# Side-chain replacements in a minibinder against an HVO-0163 N-terminal HTH domain-containing protein

The binder covers a helical surface where a hydrophobic strip runs beside a cluster of basic side chains. This surface belongs to the target, an HVO-0163 N-terminal HTH domain-containing protein from Nitrososphaerota.

Target sequence, possibly one domain of the protein: MSSNQEIIKKLVGKHPGLRFHEIKKETKLANGTLQHHLGQLEKSNNLKARYIDTIPRYYTTDLEDTSQVILLRLRQRTTSRIIKSLLKNECQTFGQLVKFSKKSPGTVSIYKNMLLDDNIIVGDTNSCDCTKGIANTAIKYRLVAPGKVRALVEEYGKSTLRQSADNLADIFLSLR

Starting minibinder, 77 residues: SMLLEAYKAYKILKKYPSSPKRDFLLDKVMQLMDAIEEFEDSENASEDYELRKYLSDVVEMMKEAVEKFVEEYKANN

All structures, and all gains, losses and ties in binding, are computed estimates rather than measurements.

At the start, binder helix 2 meets the target's basic R77, R81 and K84, while helices 2 and 4 share the strip around L161, L168 and F172. Every residue cited with a number of 74 or higher is the target's; the rest are the binder's. Each mutant is built on, and compared with, the best design so far, called the template.

1. M30E replaces a helix 2 methionine that rests against target R77. It would seem that M30E leaves predicted affinity higher, and this mutant becomes the template. E30 forms a salt bridge with R77, suggesting that charge pairing suits this arginine better than nonpolar contact.

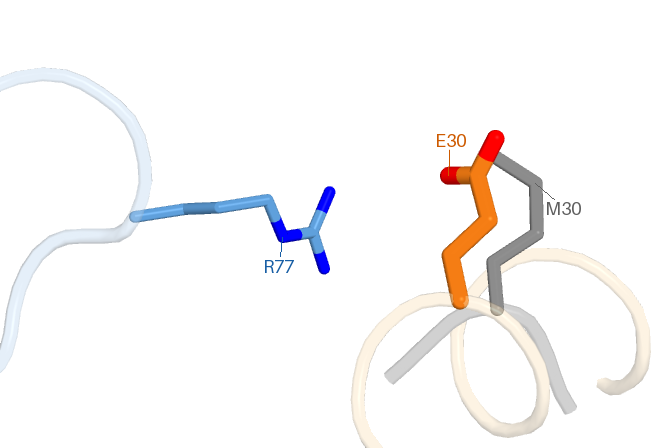
M30E beside target R77, with the old side chain gray, the new one orange and target residues blue. These views use one predicted model apiece and draw its polar contacts as dashes; some don't hold up in repeat predictions, and the text doesn't count them.

2. E38F removes a helix 2 glutamate that pairs with target K84 and touches L161. Introducing it brings no appreciable shift in modelled binding, and the template stays. The ring contacts K84, V153, G157 and L161, so added burial may just offset the lost salt bridge.

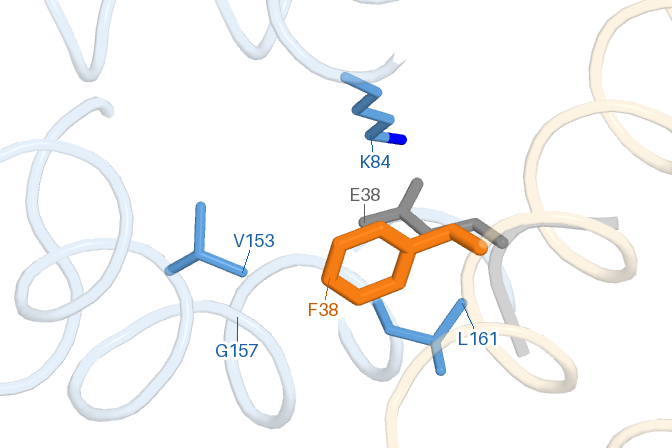
E38F among target K84, V153, G157 and L161.

3. K28L+E30Q+Y54L+M62L alters both contact helices. K28 lies against target L168, I171 and F172, E30 pairs with R77, Y54 hydrogen-bonds to D166, and M62 touches F172. The mutant behaves as a severely compromised binder in the prediction and is dropped. The salt bridge and hydrogen bond disappear, and binder L25, V29 and L32 leave F172. These losses may add up.

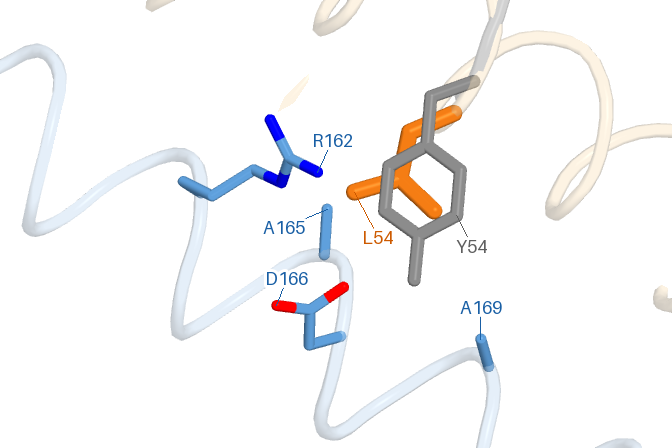
Y54L near target R162, A165, D166 and A169.

4. M61K puts a charge where a helix 4 methionine meets target A169 and L173. The computed binding verdict is steady, leaving the template unchanged. Lysine keeps both contacts, probably through the hydrocarbon part of its side chain.

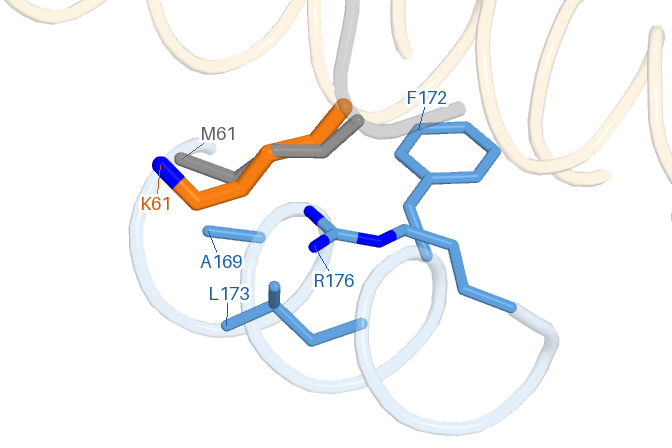
M61K near target A169, F172, L173 and R176.

5. E30D+A35F+M61L+M62V changes the partner of target R77, an alanine grazing L161, and the methionines on A169, L173 and F172. For predicted binding the set is harmful, and it is not kept. D30 pairs with R77, R81 and K103, and F35 reaches L161, S164 and L168. However, binder F24 loses L175 while V29 and L32 lose F172, which may outweigh those gains.

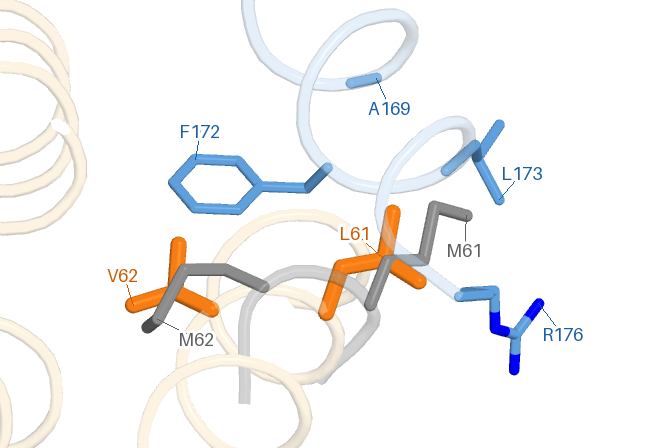
M61L+M62V near target A169, F172, L173 and R176.

6. K28L+E30Q+V58L+M62L replaces the acid paired with target R77 and three residues around F172. It would seem to leave predicted affinity far lower, and the template stands. No reliable bound arrangement emerges, so contacts cannot explain the loss. Mutant 3 shares K28L+E30Q+M62L, which casts suspicion on that group without singling out a member.

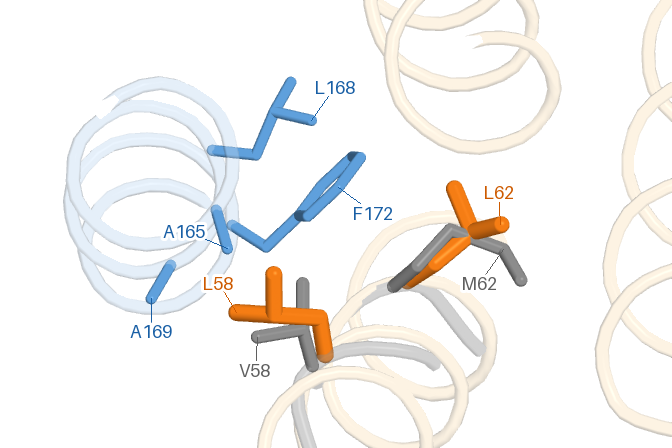
V58L+M62L laid onto the template's pose, near target A165, L168, A169 and F172.

7. In D27E+K28Y+A65V+K68E, the outgoing D27 pairs with target R77, K28 and A65 flank F172, and K68 hydrogen-bonds to the R176 backbone. Introducing the set gives essentially no shift in computed binding, so it is not adopted. E27 and E68 only graze the target, but Y28 and V65 preserve their predecessors' hydrophobic contacts, which may be enough.

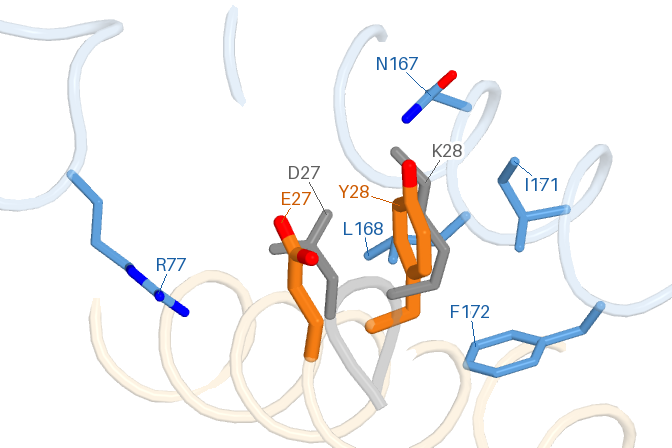
D27E+K28Y near target R77, L168, I171 and F172.

8. Q31E+E38F+N44A+M62Y replaces Q31 on target L168, E38 on K84 and L161, M62 on F172, and helix 3 residue N44, which hydrogen-bonds to the E154 backbone. The mutant behaves as an improved binder in the model and becomes the template. E31 and Y62 keep the old contacts, F38 adds V153 and G157, and A44 only brushes K158. E38F alone is neutral, so the gain probably needs at least one other replacement.

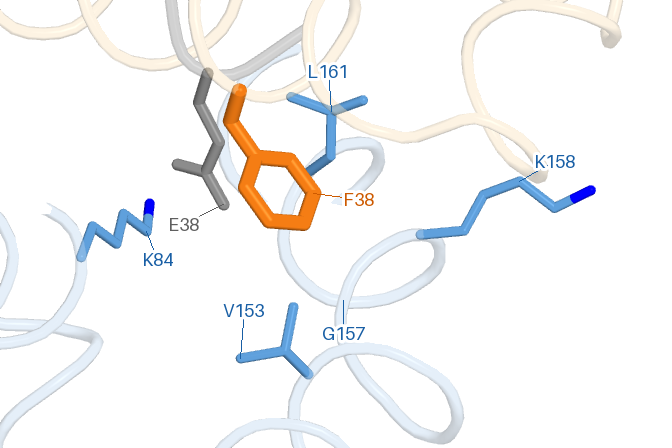
E38F among target K84, V153, G157, K158 and L161.

9. A35K lengthens a helix 2 residue that scarcely reaches target L161. The verdict on predicted binding is steady, and the template keeps alanine. K35 lies against L161 and S164, but losses elsewhere, including binder K28 leaving F172, may cancel the benefit.

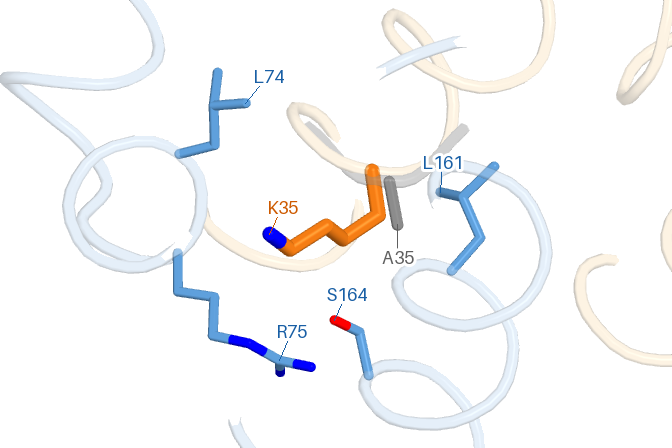
A35K near target L74, R75, L161 and S164.

10. K28E+D34F+D48N+Y62K replaces two residues on target F172, along with D34 and loop residue D48, which pair with R81 and K158 respectively. For modelled binding the set is very harmful, and it is discarded. The binder cannot be placed with confidence. Removing two acids that face basic residues while putting a charge at position 62 is a plausible, unconfirmed cause.

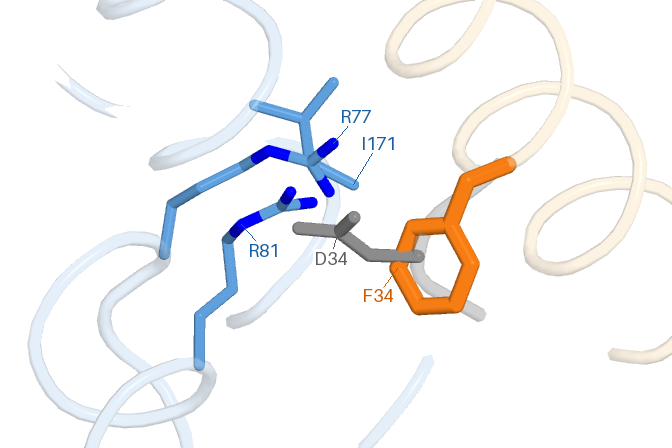
D34F near target R77, R81 and I171.

11. In A35K+E40L+S46K+E64K, the outgoing A35 grazes target L161, E64 pairs with R176, and E40 and S46 have no stable target contact. It would seem that the set leaves predicted affinity higher, and it is carried forward. K35 hydrogen-bonds to the backbone of L74 and R75, L40 covers L161, and K46 and K64 make no lasting contact. Binder E31 also gains a salt bridge to R77. Since A35K alone is neutral, it may work together with L40, although no mutant isolates that pair.

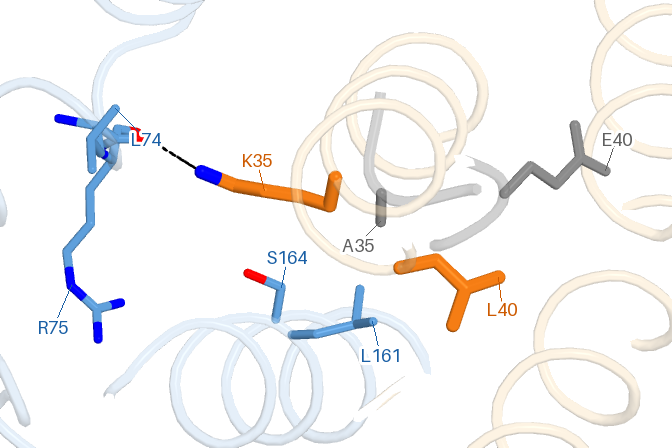
A35K+E40L near target L74, R75, L161 and S164.

12. E31I+F38E+A44G+Y62L affects much of the interface. E31 pairs with target R77, F38 sits among L74, S80, K84, L87 and V153, the A44 backbone bonds to E154, and Y62 contacts L168 and F172. Introducing the set brings a steep decline in computed binding, and the template stays. The binder shifts, and although E38 pairs with K84, the ring's hydrophobic cluster and the hydrogen bonds at 44 and 62 are lost. Weaker pairing with R77 and R81 probably contributes too.

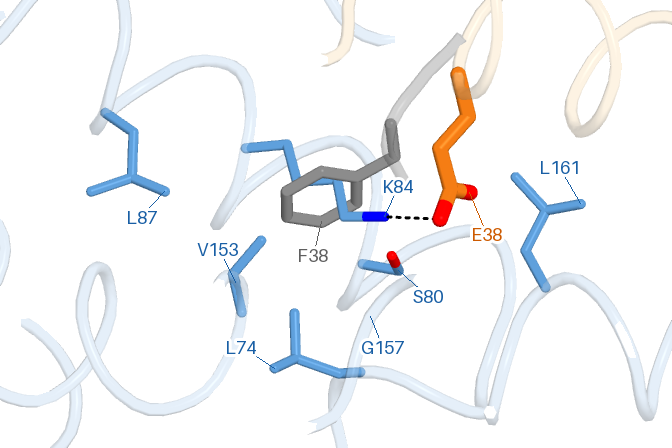
F38E among target L74, S80, K84, L87, V153 and L161.

13. M61H replaces the methionine that now rests on target A169 and F172. The mutant behaves as a compromised binder in the prediction and is set aside. H61 instead touches L173 and hydrogen-bonds to R176. Because lysine is tolerated on an earlier template, the trouble may be the ring's shape more than its polarity.

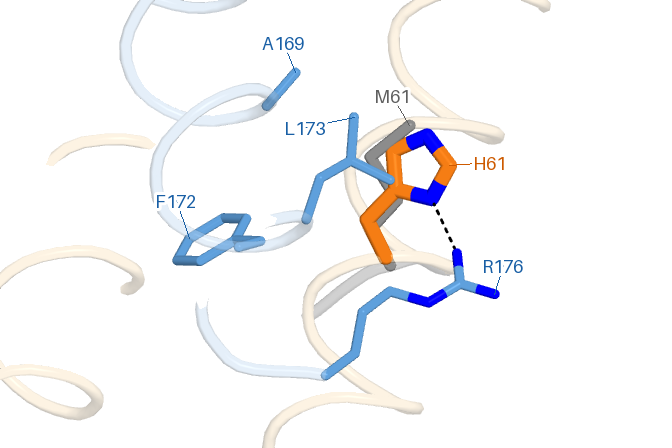
M61H near target A169, F172, L173 and R176.

14. K28R exchanges one base for another against target L168 and I171. The computed binding verdict is steady, and lysine remains. R28 keeps both contacts, and its approach to the like-charged R77 appears to carry little net cost.

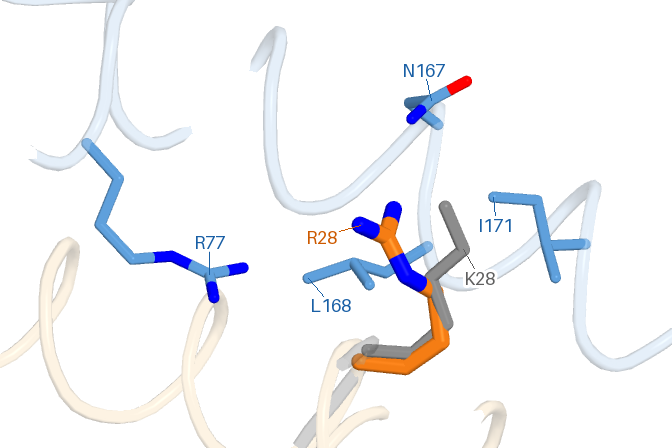
K28R near target R77, N167, L168 and I171.

15. In D27H+K35L+S42N+M61L, the outgoing D27 pairs with target R77, K35 bonds to the L74 and R75 backbone, loop residue S42 touches E154, and M61 lies on A169 and F172. For predicted binding the set is very harmful, and it is not kept. Both leucines find nonpolar contacts, but L35 cannot supply the lysine's hydrogen bonds, H27 offers R77 only a hydrogen bond, and N42 hardly engages. The polar losses are a likely cause.

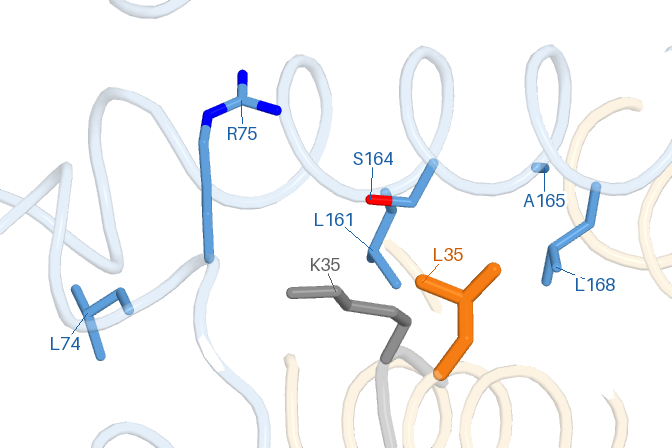
K35L near target L74, R75, L161, S164 and A165.

16. E30Q+S42I+L51I+Y54Q replaces E30, paired with target R77 and R81, S42 on E154, L51 on K158 and R162, and Y54 on R162, A165 and D166. It would seem to leave predicted affinity lower, so the template stands. Both isoleucines reach L161 and Q54 keeps a hydrogen bond to D166. However, Q30 forms no salt bridges and binder F38 leaves L74 and S80, which may account for the decline.

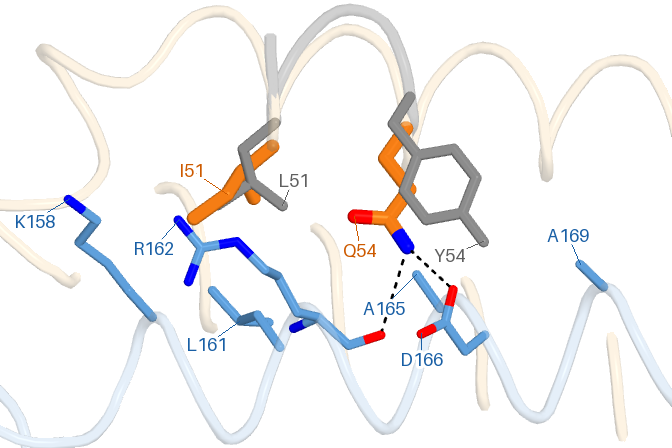
L51I+Y54Q near target K158, L161, R162, A165 and D166.

The best design overall is mutant 11, predicted to bind far better than the start, with a confidently modelled interface. It carries M30E+Q31E+A35K+E38F+E40L+N44A+S46K+M62Y+E64K.

Final sequence: SMLLEAYKAYKILKKYPSSPKRDFLLDKVEELMDKIEFFLDSEAAKEDYELRKYLSDVVEMYKKAVEKFVEEYKANN

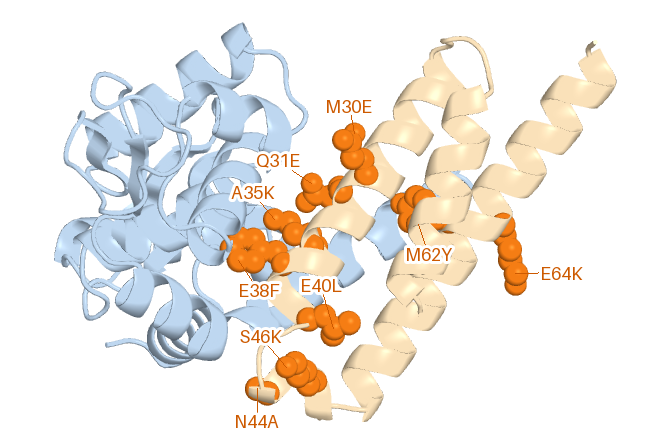
The final complex, with the target pale blue, the binder pale orange and side chains that differ from the start as orange spheres.

The predictions favor an acidic face on binder helix 2, with D27, E30, E31, D34 and E37 opposite target R77, R81 and K84. Only E30 is shown to help as a single replacement. Beside that face they favor, in combination, an aromatic ring at 38, nonpolar F39 and L40 on target L161, and a lysine at 35 that reaches the target backbone. Along the hydrophobic strip, the favored design uses F24, Y54, a flexible M61 and an aromatic Y62, while position 28 accepts lysine, arginine or, within one combination, tyrosine.

The predictions disfavor histidine at 61 and combinations that neutralize the acids facing the arginines or remove the rings at 38, 54 or 62. Extra hydrophobic contact does not reliably make up for lost salt bridges and hydrogen bonds.